Side-chain substitutions in a minibinder against a DUF4142 protein

The target was a DUF4142 domain-containing protein from Burkholderiaceae.

Target sequence: MRPVNLANGAVTALLLGVSHMAYAASMSEQPGTALAGDSDVMFLRKAADAGTMEIAASRLAQTKASSEPVKAFAAMMIRDHGAANEKMKPIAQRLGIQLPSSPPDVKKQELAQLEQLSGPAFDNAYAQQIGIDAHQDAVALFRKAVDDAKDADVKAFARQTLPTLSHHLDMAKQMAAQVKK

Starting binder sequence: MTNRERLERLLRELESGEKSPEEVGDEAIEVLFAEYDAQGGSSPEITNYILRIHLILPKGADPEKVADVIREVLA

In silico complex, binder last:
């Protein structure tokens, strides 16, 4: 079996300097706090709601999923959405915003419906609802924030996180194809 | 530095103990996503390597399992 073909060339995406600079600068130097608006607050609350739901559903999948692709995807969801939530905390604290720490009531009903499923039925519902549908919504939310956020830290957070969400959506589609009968 | 050279460096840093398995795994995921994007996305092989690292890294990450994934990518 041949290994993954690794590109031979200069690492152009070594905009690591850019993402490192942007990350450090946005967290430590240039607050946009005076310009935060209702849309920035709404974005952070929606992003936290989505991340909390992804983590909760994925913890459920670690015990209920019947396939390895779903278990692996769930592990990635817990790690990556946990990291995103940690990045939001200092921004929310500076803006005086309380972020949700548990899913809202409507999402609790969705979780309860997932919990009633088992085996392949769980895997398929998880892949569609948590994998694809939720990430389609998250990508749209974060794209809008990249364009529209007023607070510089909020805009930088959205810009830094959007590629991860896009990767999640692509990988969710691959997972969904694998669990489909 | 190429993505292959980045992975080779990470493997040496893991084997020497200079970096923890968690640090190496995090950086390897970053390199693998860069390669995923360079190939235009939708690579099942790279996806599988990324997901395997995510299964390894939770509490008690085994350095030999992290090294094995990187060696397979490089092989």
């Amino acid at each position: 079996m041949r290994p993954v073909n690794l590109a031979n060339g200069a690492v152009t995406a070594l905009l690591l300097g850019v993402s490192h600079m942007a990350y450090a600068a946005s967290m430590s130097e240039q607050p946009g706090t005076a310009l935060a608006g209702d849309s920035d607050v709404m974005f952070l609350r929606k992003a936290a709601d989505a991340g909390t739901m992804e983590i909760a559903a994925s913890r459920l999948a670690q015990t209920k999923a019947s396939s390895e692709p779903v278990k692996a995807f769930a592990a990635m969801m817990i790690r990556d959405h946990g990291a995103a939530n940690e990045k939001m905390k200092p921004i929310a604290q500076r803006l005086g915003i309380q972020l949700p720490s548990s899913p809202p009531d409507v999402k609790k009903q969705e979780l309860a419906q997932l919990e009633q499923l088992s085996g392949p039925a769980f895997d398929n519902a998880y892949a569609q609802q948590i994998g694809i549908d939720a990430h389609q919504d998250a990508v749209a939310l974060f794209r809008k924030a990249v364009d529209d956020a007023k607070d510089a830290d909020v805009k930088a957070f959205a810009r830094q996180t959007l590629p991860t969400l896009s990767h999640h959506l692509d990988m969710a589609k691959q997972m969904a194809a694998q669990v489909k009968k | 530095m190429t993505n292959r050279e980045r992975l080779e460096r990470l493997l040496r840093e893991l084997e020497s103990g200079e970096k923890s398995p968690e640090e190496v795994g995090d950086e390897a995921i970053e390199v693998l996503f860069a390669e995923y994007d360079a190939q235009g996305g939708s690579s099942p092989e790279i996806t599988n390597y990324i997901l395997r690292i995510h299964l390894i890294l939770p509490k008690g990450a085994d350095p030999e399992k992290v090294a094995d994934v990187i060696r397979e990518v490089l092989a």

All structures and outcomes described here were computed, and none was measured.

The first step combined T2S, T47F and H54S. The binder's Thr2 had no lasting target contact, its Thr47 lay against the target's Met171 and hydrogen-bonded to Gln174, and its His54 touched Met76 and hydrogen-bonded to Arg79. Compared with the incumbent, here the starting design, the variant showed a predicted loss of affinity. It could not be placed reliably on the target, and no single substitution could be blamed.

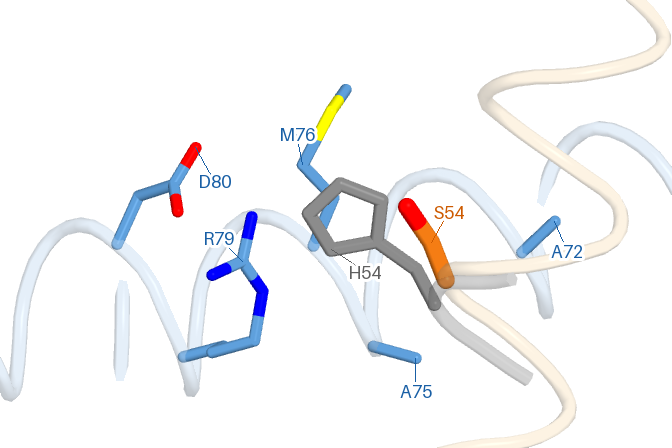
H54S is shown near the target's Met76 and Arg79, with the old side chain gray, the new one orange and target residues blue. The close-ups each come from a single predicted structure, whose polar contacts are dashed; only those that persist from model to model count as bonds in the text.

The next step, E72R, reversed a charge on the binder's fourth helix, where Glu72 made no steady target contact. With it in place, predicted binding was about the same. Arg72 also stayed clear of the target, which probably explained the tolerance. The incumbent was kept.

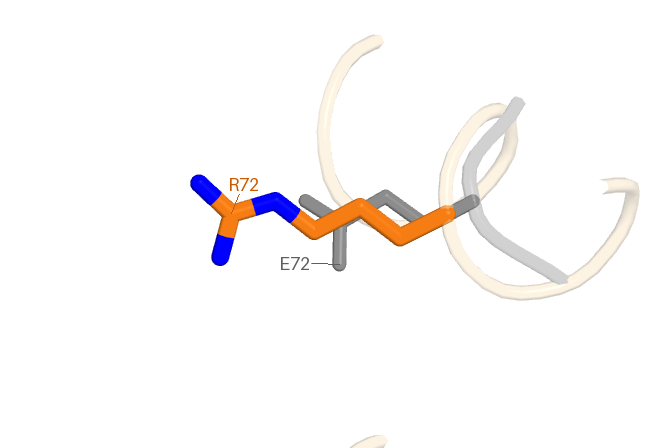
E72R is shown, with no target residue near enough to draw.

F33K replaced a second-helix ring that rested on the target's His167 and Met171. In this variant, the modelled association was weaker than in the incumbent. No dependable binding arrangement emerged. A flexible, charged lysine was probably a poor substitute for a flat, nonpolar surface.

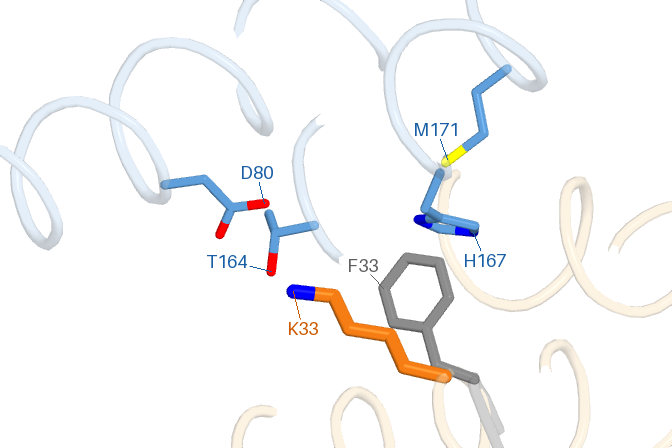
F33K is shown with the target's Asp80, Thr164, His167 and Met171.

Consider next D26Y, at a binder aspartate that formed a salt bridge with the target's Arg79. This substitution worsened predicted binding. The variant's position on the target was uncertain. Tyrosine is bulkier and uncharged, so loss of the ion pair was a plausible cause.

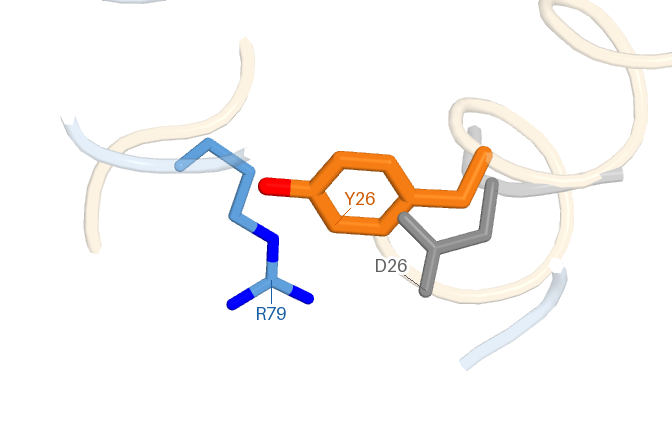
D26Y is shown with the target's Arg79.

A75I enlarged the binder's last residue, which had no persistent target contact. It left predicted affinity essentially as it was. Ile75 found no partner either, and although the hydrogen bond from the binder's His54 to the target's Arg79 disappeared, that bond evidently mattered little here. The incumbent stayed.

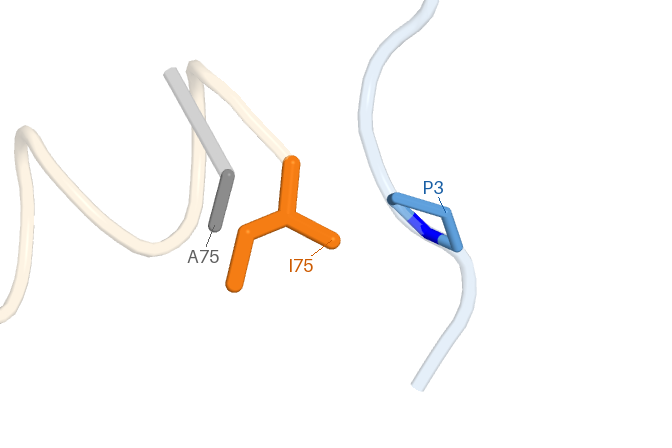
A75I is shown with the target's Pro3.

N3K, E72R and A75V together changed binder residues that all lacked steady target contacts. When introduced, they impaired predicted binding. The complex could not be modelled with confidence, and the contacts offered no explanation. E72R had been neutral alone, which pointed to the other substitutions or to the combination.

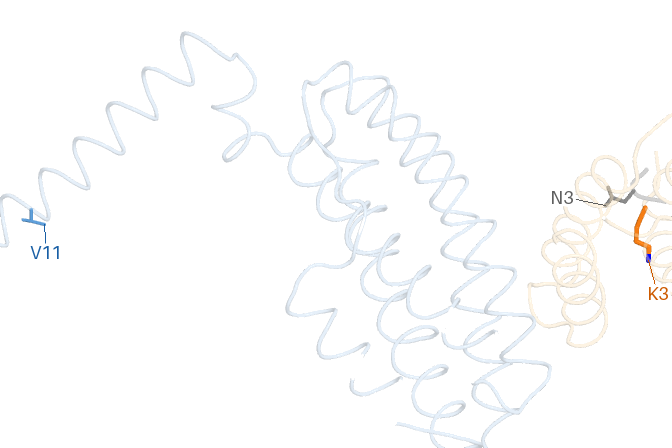
N3K is shown with the target's Val11.

F33L returned to the binder ring that lay on the target's His167 and Met171. Relative to the incumbent, this variant showed a loss of predicted affinity. Again no reliable arrangement was found. Since both leucine and lysine had fared worse, the site seemed to need the size or flatness of the ring as well as its nonpolar character.

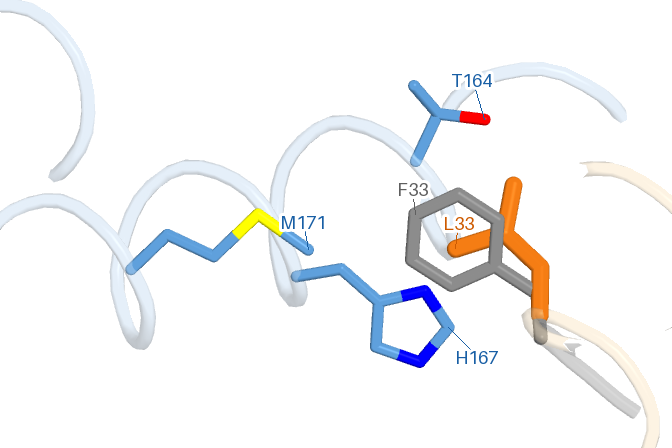
F33L is shown with the target's Thr164, His167 and Met171.

The following step made E30D, E35Q and I46T, at binder positions without regular target contact. With these in place, computed binding was about the same as for the incumbent, which was retained. None of the new side chains engaged the target, the likely reason for the tolerance. Elsewhere, the binder's Leu57 came to touch the target's Arg79, while His54 lost its hydrogen bond to that arginine.

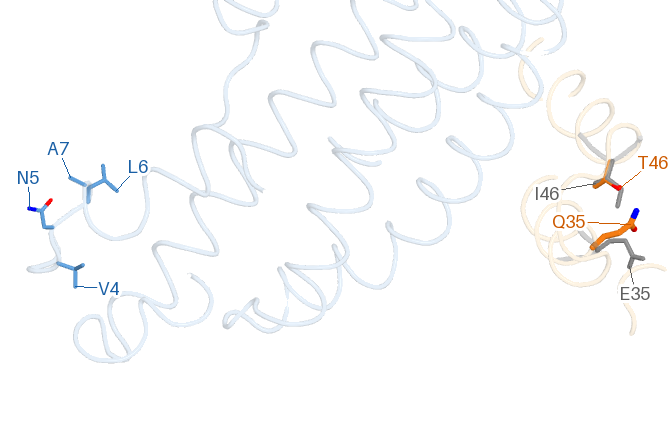
E35Q and I46T are shown with the target's Val4, Asn5, Leu6 and Ala7.

T47F, L55W and P58F placed aromatic rings along the binder's third helix. Thr47 had touched the target's Met171 and hydrogen-bonded to Gln174, Leu55 had touched Ala72, and Pro58 had made no steady contact. In this variant, the predicted association was stronger, and it became the incumbent with all three substitutions.

The binder shifted on the target. Phe47 lay against the target's Asp170, Met171 and Gln174, Trp55 covered Lys71, Ala72 and Ala75, and Phe58 reached Gln62, Ala75 and Ile78. The binder's Tyr36 also gained a hydrogen bond to the target's Asp170. Alanines leave room on a helix surface for large rings, so broader packing was a likely cause, although the credit could not be divided. T47F had also been part of the first step, with different partners and the opposite result.

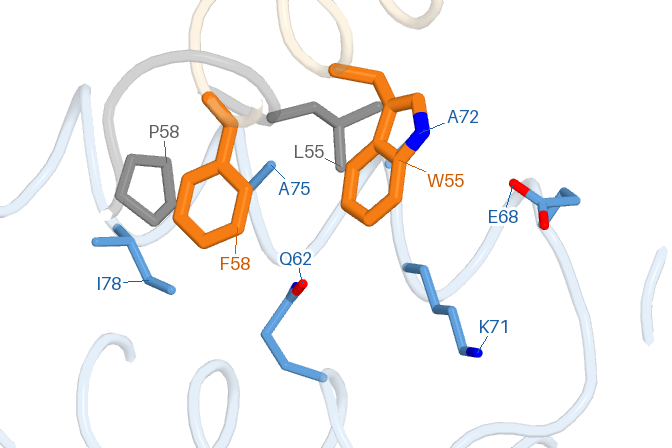
L55W and P58F are shown with the target's Gln62, Glu68, Lys71, Ala72, Ala75 and Ile78.

Consider L57Q, at a binder leucine that now rested against the target's Arg79. It greatly worsened predicted binding. No trustworthy model of the complex resulted. Arginine has a hydrocarbon stem beneath its charged tip, and leucine probably packed against that stem better than a polar amide could.

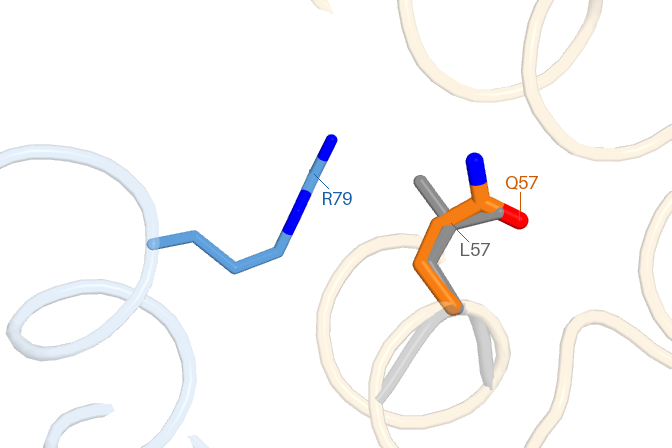
L57Q is shown with the target's Arg79, the variant overlaid on the earlier design's position.

Y36W changed a second-helix tyrosine that touched the target's His167 and hydrogen-bonded to Asp170. It greatly improved predicted affinity and was carried forward in a new incumbent. Trp36 packed against the target's Asp170, Met171 and Gln174. The binder's Phe47 traded the target's Asp170 for Met175, while Leu51 gained Pro69 and Phe58 gained Arg79. The broader ring, and the closer fit around it, apparently outweighed the lost hydrogen bond.

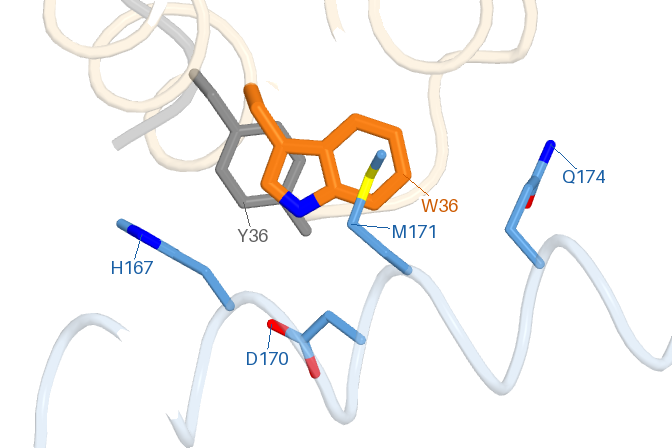
Y36W is shown with the target's His167, Asp170, Met171 and Gln174.

F33Y, P44V and F47K came next. The binder's Phe33 lay on the target's His167 and Met171, Pro44 only grazed Gln174, and Phe47 covered Met171, Gln174, Met175 and Gln178. Introduced together, the substitutions severely impaired predicted binding. The variant had no well-defined placement. A charge set against the methionines was a plausible cause, but the added hydroxyl or the lost proline could also have contributed.

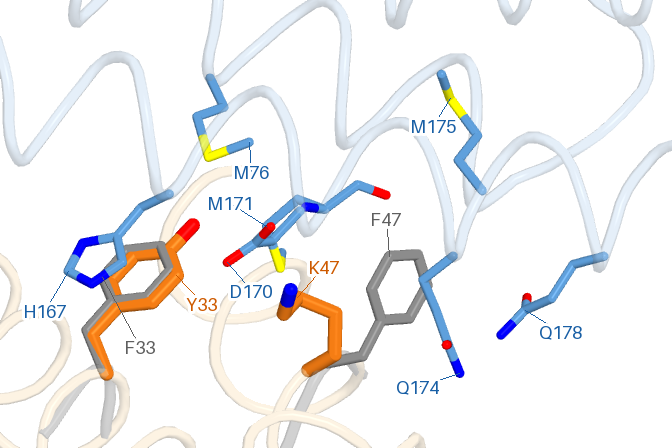
F47K and F33Y, overlaid on the earlier design's position, are shown with target residues including His167, Met171, Gln174 and Met175.

K65L altered a fourth-helix lysine with no stable target contact. Compared with the incumbent, the variant showed essentially no change in predicted affinity and was not adopted. Leu65 remained away from the target, so its nonpolar surface presumably had nothing to bind.

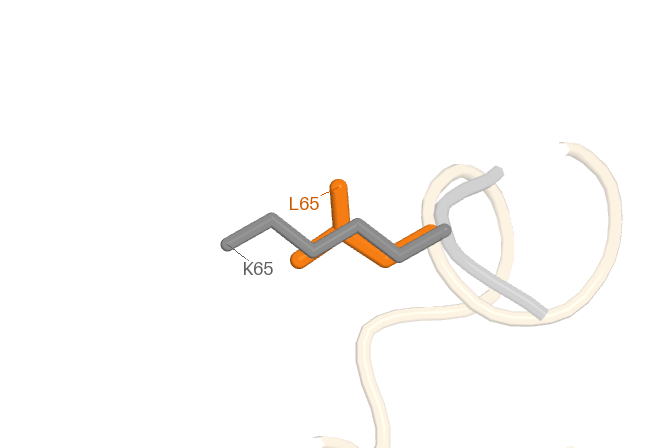
K65L is shown, with no target residue within drawing range.

F58A removed the binder ring that spanned the target's Gln62, Ala75, Ile78 and Arg79. With it in place, predicted binding was far weaker than for the incumbent. Ala58 merely brushed the target's Ala75. This single substitution indicated that the phenylalanine supplied important packing that a methyl group could not.

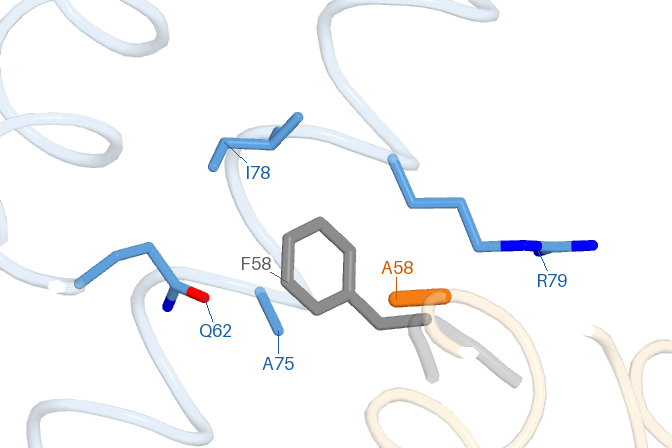
F58A is shown with the target's Gln62, Ala75, Ile78 and Arg79.

L51F enlarged a binder leucine nestled among the target's Pro69, Ala72, Phe73 and Met171. In this variant, the modelled association was much weaker than in the incumbent. Its binding position could not be established. The pocket was probably already filled, leaving no room for a rigid ring.

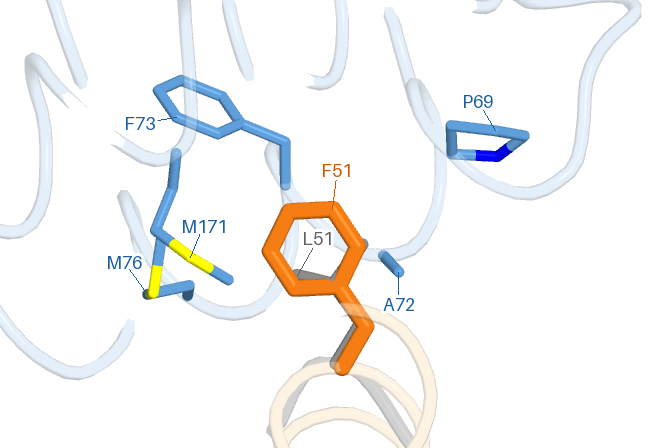
L51F is shown with the target's Pro69, Ala72, Phe73, Met76 and Met171.

Consider H54S on its own, at a binder histidine that touched the target's Met76 but no longer hydrogen-bonded to Arg79. It improved predicted binding and was adopted. Ser54 still touched Met76, so the contacts did not explain the gain, though a smaller side chain may have eased crowding. The same substitution had belonged to the weaker variant of the first step, a reminder that a combination's result need not apply to each member or to another background.

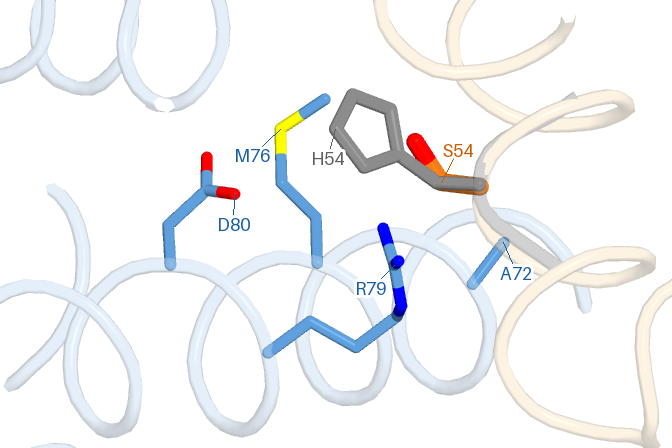
H54S is shown with the target's Ala72, Met76, Arg79 and Asp80.

The best design overall carried Y36W, T47F, H54S, L55W and P58F. Its interface was modelled with confidence, and it was predicted to bind far better than the starting design.

Final binder sequence: MTNRERLERLLRELESGEKSPEEVGDEAIEVLFAEWDAQGGSSPEIFNYILRISWILFKGADPEKVADVIREVLA

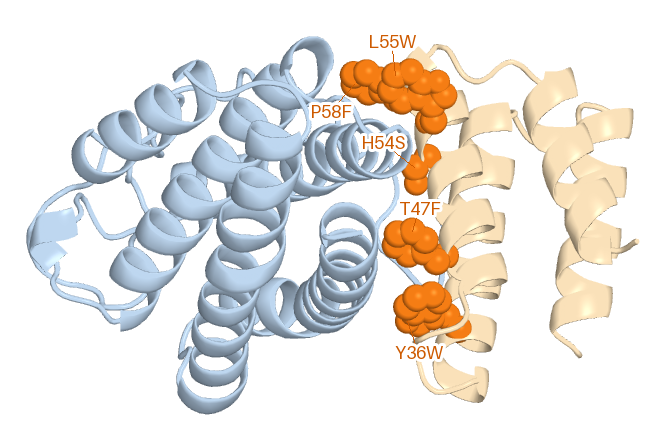
The final complex is shown with the target pale blue, the binder pale orange and the side chains that differ from the start as orange spheres.

The predictions favored broad, mostly nonpolar packing from the binder's second and third helices. Around the target's His167 to Gln178, they favored phenylalanine at binder position 33 and tryptophan at 36. Around the target's Gln62 to Arg79, they favored leucine at 51, a small serine at 54 and phenylalanine at 58. The target's Arg79 was best served by an acidic partner at 26 and a leucine at 57. Phenylalanine at 47, over the target's methionines, and tryptophan at 55, over its alanines, belonged to the favored set but were never tested alone.

The predictions argued against lysine or leucine at binder position 33, tyrosine at 26, a ring at 51, glutamine at 57 and truncation at 58, and less certainly against a charge at 47. Substitutions away from the interface brought no predicted gain.